User: The target is a bacterial carboxymuconolactone decarboxylase-like domain-containing protein: MPANDPYSAIYEELIGFVPPRIQHRIRVGLETDPELLEVVEKVREKAMYPDCFDTKTAQLILFAVLISHISPASEYHARGAVRAGATKEELHAVAGLAFLFRGLPAFNLAAEMINKIFDEGSQRDT

The starting antibody Fv, with heavy (HC) and light (LC) chains each numbered sequentially, is: VH: QVQLVQSGAEVKKPGASVKVSCKAFGYNFTTSNIHWVRQAPGQGLEWVGWIAIYGANTRYAQKFQGRVTMTRDTSISTAYMELSRLRSDDTAVYYCARFPLQRPLSGLDYWGQGTMVTVSS VL: DIQMTQSPSSVSASVGDRVTIACQASQSVSDYLNWYQQRPGKAPQLLIYKASRLQSGVPSRFSGSGSGTDFTLTINSLQPEDFATYYCQQSRYLPYTFGGGTKLEIK

A model of the two together, with the target as the first chain:
Amino acid sequence: MPANDPYSAIYEELIGFVPPRIQHRIRVGLETDPELLEVVEKVREKAMYPDCFDTKTAQLILFAVLISHISPASEYHARGAVRAGATKEELHAVAGLAFLFRGLPAFNLAAEMINKIFDEGSQRDT
Amino acid sequence: QVQLVQSGAEVKKPGASVKVSCKAFGYNFTTSNIHWVRQAPGQGLEWVGWIAIYGANTRYAQKFQGRVTMTRDTSISTAYMELSRLRSDDTAVYYCARFPLQRPLSGLDYWGQGTMVTVSS
Amino acid sequence: DIQMTQSPSSVSASVGDRVTIACQASQSVSDYLNWYQQRPGKAPQLLIYKASRLQSGVPSRFSGSGSGTDFTLTINSLQPEDFATYYCQQSRYLPYTFGGGTKLEIK
């Protein structure tokens, strides 16, 4: 990774780390086309953090979208939601919404992520 | 209402360690990061580092790497900063400040009252 | 590390004046720029975040502008409570860094 990149700080502050795939995209972008990376990150920030939603709401919506794509990146948005105050019940309700239009594969992925996150939290807090 | 309350002033000799506490009130402590910022007498503000309360992960300014440890205890809503091998130029007021995860990109919205740490022989 | 240069280092003004404080970053910080007010003996308080957004509870006479490397804090119709030191802070690069401060004094 470049030693001092301008993109990683917000990921670290919001989700506690920079996800490996995002680290790769930042590094390749910085080395290959920093202008494109800048545009992509500005668009991502604008869409990710709109003024009309608090962070919890935005992350819960993104969790629904990503489990509907059967994407393992759904974990990061579930974690982002929990860090912003989302409950297990709220994540499960979102999983149910995704199930309605995407079926059991989305629900199974969501349930796996929910258990992973809240089992870790129980270990930390107990 | 959100409030951060810090431990009292400390006087230390060079080579000692200090641990400053920062207790949070009026919000869900785990929905925040806590930053530590210091101010030497008559000087400006210097960022020391942050701790993410949820996962306990930390980032420190390189200047303090190896001498600072940030921790927290979620059961009492308290963050800590410990600075070791103290030098006279560590004399400063140490502030804790909140980075809210509910509205990110909003800067450090609430600050503790500060803790004066004086390092003298 | 990103160096943040504030100017002027101090300014004297009267109640009712308009005051402008500049902040320059050593490289682009986009709009990841915050402004803090610090009254003597007190902790800093957030005024402006994301270069131009007013923190809740801050009077509308405060405004921020700029992007990239050049930023401005403006106080319209200065009030007695505004005599303090003002700091800019970039939050794009770790370590986060502050400007050296601008002390606003009463004439």

Every structure and outcome here is computed rather than measured.

HC L101, in CDR-H3, rests against target L14 and R83, and its backbone hydrogen-bonds to T55. If the HC L101K mutant were built, would it outbind the start?

Expert: Probably not; it is predicted to fall far short. No reliable bound structure emerges, so its contacts are unknown. Lysine plausibly suits neither the nonpolar L14 nor the positive R83 of the target.

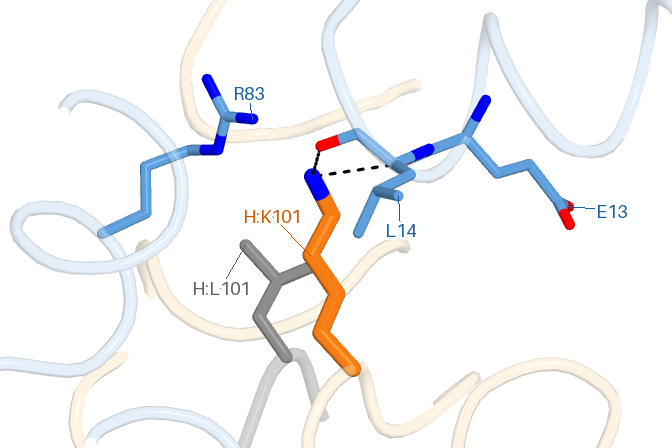
HC L101K is shown with target E13, L14 and R83, with the old side chain gray, the new one orange and target residues blue. These views use one predicted model apiece and draw its polar contacts as dashes; the text goes by what most predictions agree on, which may be fewer bonds.

User: HC N57, in CDR-H2, hydrogen-bonds to the backbone of target G16. True or false: HC N57D would boost affinity.

Expert: True, predicted affinity goes up. Aspartate forms a salt bridge with target R83, probably a more valuable contact from a side chain of similar size. This mutant becomes the current lead.

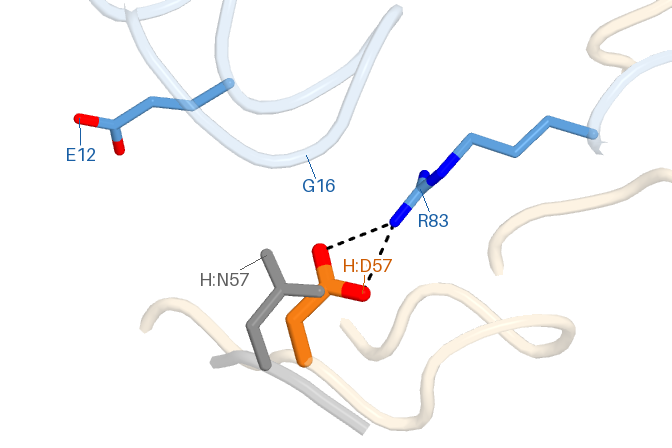
HC N57D is shown with target E12, G16 and R83.

User: LC S30, in CDR-L1, hydrogen-bonds to target K42. What is the verdict on LC S30T: tighter, looser or the same?

Expert: Much looser than the current lead, by prediction. Threonine only grazes target E38 and K42, and HC L105 loses its packing against target E45. The added methyl may keep the hydroxyl from its bonding position, though that hardly explains so large a drop.

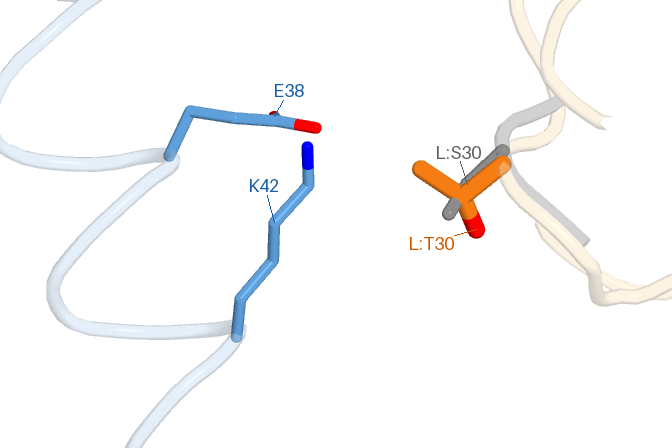
LC S30T is shown with target E38 and K42.

User: HC Q102, in CDR-H3, hydrogen-bonds through its backbone to target T55 and through its side chain to the backbone of target A84. HC Q102S would impair recognition: true?

Expert: Not true; modelled recognition stays about steady. Serine keeps the bonding to T55 and loses that to A84, suggesting that the backbone does the important work here. The current lead retains glutamine.

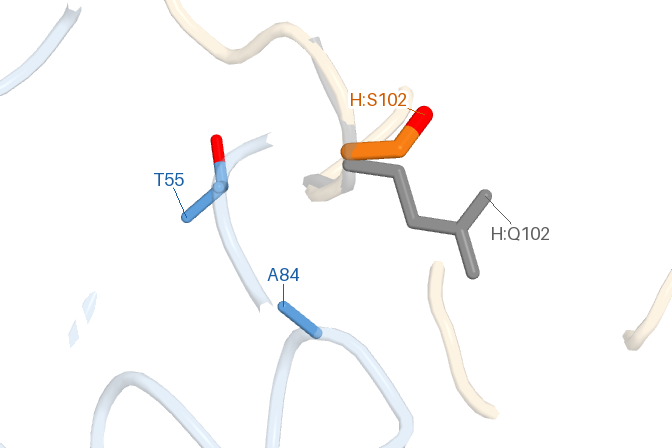
HC Q102S is shown with target T55 and A84.

User: HC F99, in CDR-H3, lies against target E13. Would an HC F99R mutant beat the current lead?

Expert: Probably not; its predicted binding is far weaker. Arginine might seem a natural partner for glutamate, but the mutant has no dependable placement on the target. The site may need the ring's shape and packing more than a complementary charge.

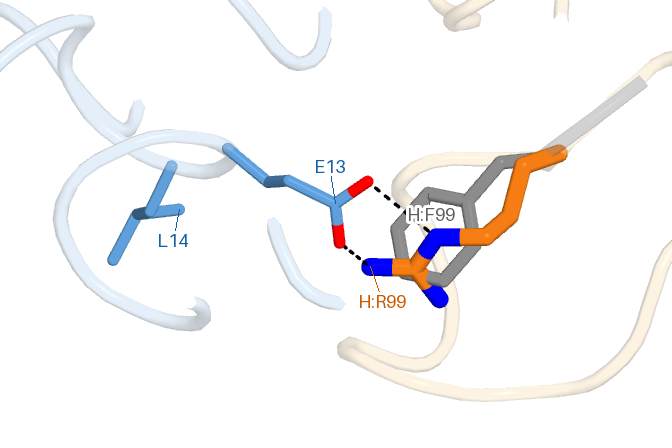
HC F99R is shown with target E13 and L14.

User: LC Y93, in CDR-L3, covers target loop residues N4, D5 and P6. True or false: LC Y93F would raise affinity.

Expert: False; computed affinity stays roughly level. Phenylalanine covers the same residues, while HC P104 gains contact with target T55. The hydroxyl appears dispensable, but removing it offers no clear benefit, so the current lead keeps tyrosine.

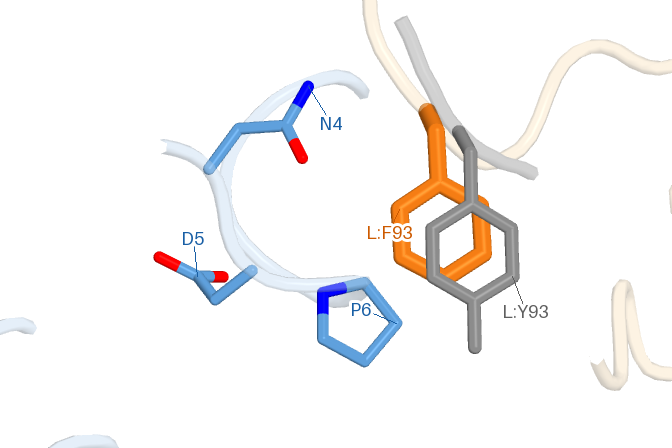
LC Y93F is shown with target N4, D5 and P6.

User: HC L105, in CDR-H3, contacts target I10, E45 and Y49. LC Y32, in CDR-L1, leans on that E45 and hydrogen-bonds to it. Is binding with HC L105F + LC Y32K tighter, looser or the same?

Expert: Tighter, according to the prediction, and both substitutions join the current lead. Phenylalanine meets the same target residues as leucine, while lysine forms a salt bridge with E45. Fuller packing, charge pairing or both could be responsible; neither substitution is tested alone.

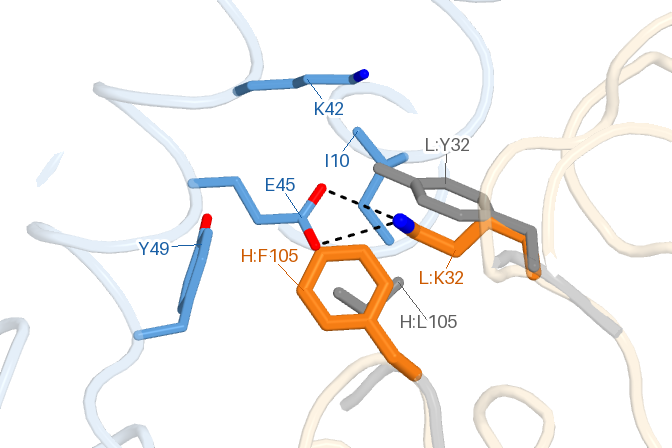
HC L105F + LC Y32K is shown with target I10, K42, E45 and Y49.

User: LC K32 now pairs with target E45, and LC R53, in CDR-L2, forms a salt bridge with target D51. Is it true that LC K32Q + LC R53S would impair recognition?

Expert: True, recognition is expected to suffer, so neither is kept. Glutamine scarcely reaches E45, and serine makes no lasting target contact. LC K50 also loses its bridge to E45, although LC D31 is relieved of its unfavorable closeness to that residue. Lost charge pairing probably outweighs the relief, but the cost cannot be divided between the substitutions.

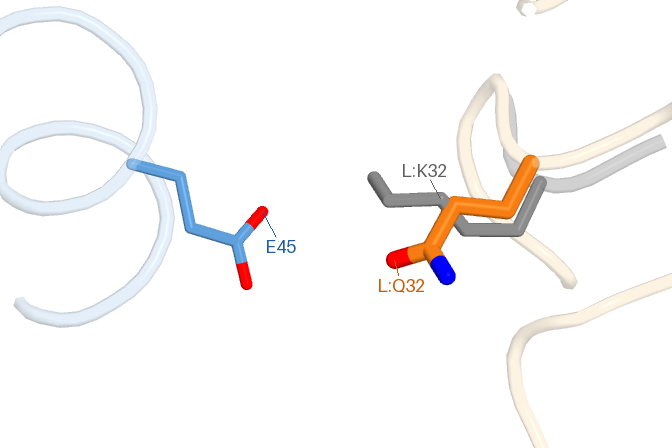
LC K32Q is shown with target E45.

User: HC G55, in CDR-H2, only brushes target R83 and R124. If built, would HC G55P outbind the current lead?

Expert: Probably not; it is predicted to fall short. Proline makes similarly faint contact. Neighboring HC Y54 trades its packing against target R83 for a backbone hydrogen bond to it and gains contact with target G121, while HC D57 loses its salt bridge. Proline's restricted backbone may reshape the loop, so glycine stays.

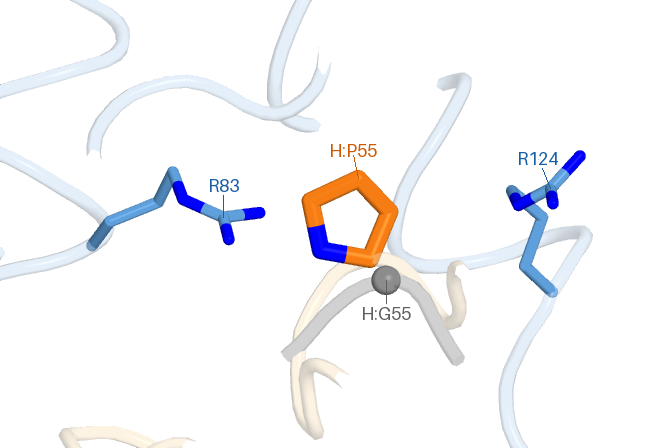
HC G55P is shown with target R83 and R124.

User: HC D57 pairs with target R83 in the current lead. True or false: the reversion HC D57N would boost affinity.

Expert: False; predicted affinity goes down. Asparagine merely skims target E12, G16 and R83, and LC Y93 loses contact with target D5. The comparison favors aspartate in both directions, supporting the inference that its charge matters. It stays in place.

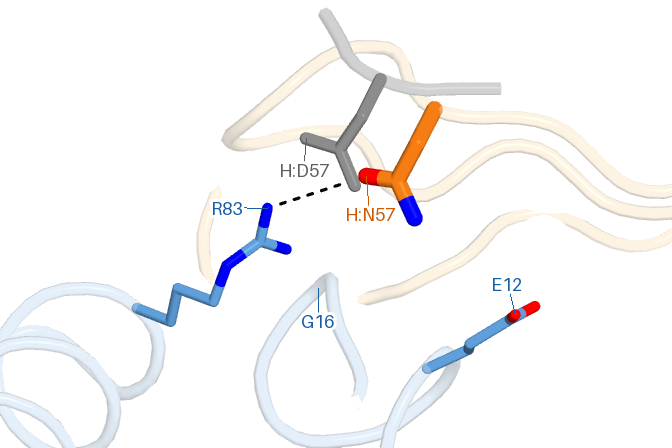
HC D57N is shown with target E12, G16 and R83.

User: HC F105 sits against target I10, E45 and Y49. What is the verdict on HC F105K: tighter, looser or the same?

Expert: Far looser, as modelled. Lysine still touches I10 and forms a salt bridge with target E13, but gives up the packing against E45 and Y49. Also lost are the links from HC H35, HC Q102 and LC K50 to target E13, A84 and E45, respectively. New contacts from the HC R103 backbone to target T55 and from LC Y96 to target E13 do not compensate. This position probably needs nonpolar bulk, as leucine and phenylalanine provide.

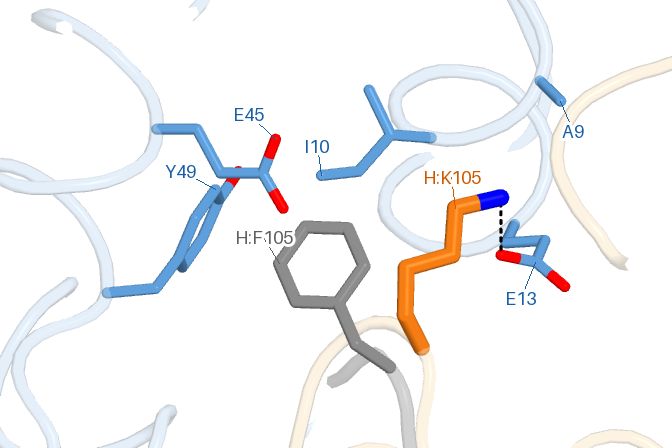
HC F105K is shown with target A9, I10, E13, E45 and Y49.

User: HC Y54, in CDR-H2, presses against target V82 and R83. HC Y54F would impair recognition: true?

Expert: Not true; predicted recognition is about unchanged. Phenylalanine preserves those contacts and adds target I117, so the ring seems sufficient. With no clear gain, the current lead keeps tyrosine.

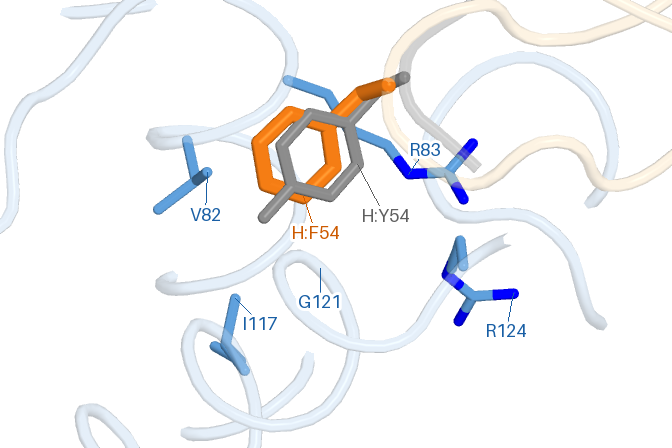
HC Y54F is shown with target V82, R83, I117, G121 and R124.

User: HC P104, in CDR-H3, nestles against target L14 and Y49. Would an HC P104I mutant beat the current lead at binding?

Expert: Most likely, yes; it is predicted to bind better and becomes the current lead. Isoleucine keeps Y49 and contacts target I10 in place of L14. Its branched side chain may fit this nonpolar patch better, or removing proline may relax the loop. LC K50 loses its bridge to target E45, so that pairing appears nonessential.

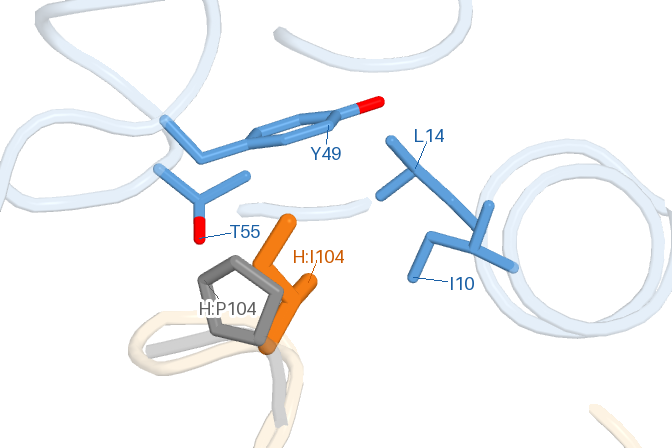
HC P104I is shown with target I10, L14, Y49 and T55.

User: HC F99 still lies against target E13. True or false: HC F99Q would increase affinity.

Expert: False; computed affinity falls steeply. Glutamine still touches E13, but HC H35 loses its hydrogen bond there, HC T31 leaves target A84, and HC D57 loses its bridge to target R83. New hydrogen bonds from HC N33 and HC Y54 to R83, and from HC Y54 to the backbone of target I117, do not rescue it. Together with the arginine result, this suggests that the ring holds the surrounding interface in position.

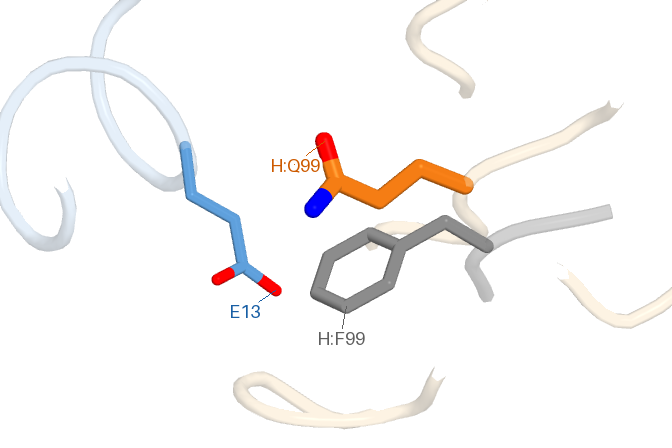
HC F99Q is shown with target E13.

User: Which design ranks highest overall?

Expert: The mutant carrying HC N57D + HC P104I + HC L105F + LC Y32K, which has a confidently modelled interface and is predicted to bind far better than the start. Its sequence is: VH: QVQLVQSGAEVKKPGASVKVSCKAFGYNFTTSNIHWVRQAPGQGLEWVGWIAIYGADTRYAQKFQGRVTMTRDTSISTAYMELSRLRSDDTAVYYCARFPLQRIFSGLDYWGQGTMVTVSS VL: DIQMTQSPSSVSASVGDRVTIACQASQSVSDKLNWYQQRPGKAPQLLIYKASRLQSGVPSRFSGSGSGTDFTLTINSLQPEDFATYYCQQSRYLPYTFGGGTKLEIK

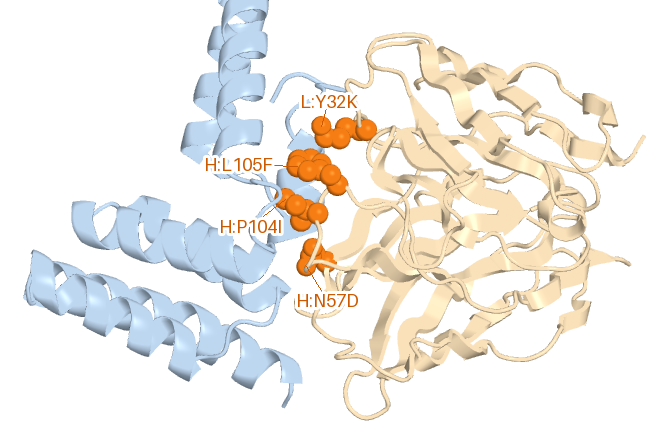
The whole final complex is shown with the target pale blue, the binder pale orange and side chains that differ from the start as orange spheres.

User: What does this target want from a binder?

Expert: The predictions favor nonpolar side chains in CDR-H3: HC F99 against target E13, HC L101 against target L14 and R83, and HC I104 and HC F105 over target I10 and Y49. Around these they favor complementary charges, most clearly HC D57 facing target R83. LC K32 and LC R53, facing target E45 and D51, also look useful, though that evidence comes from paired substitutions.

Either tyrosine or phenylalanine serves at HC 54 and LC 93, and serine can replace HC Q102 with the backbone bonding to target T55 intact. The predictions argue against arginine or glutamine at HC 99, proline at HC 55, threonine at LC 30, and lysine at HC 101 or HC 105, even where it gains a salt bridge.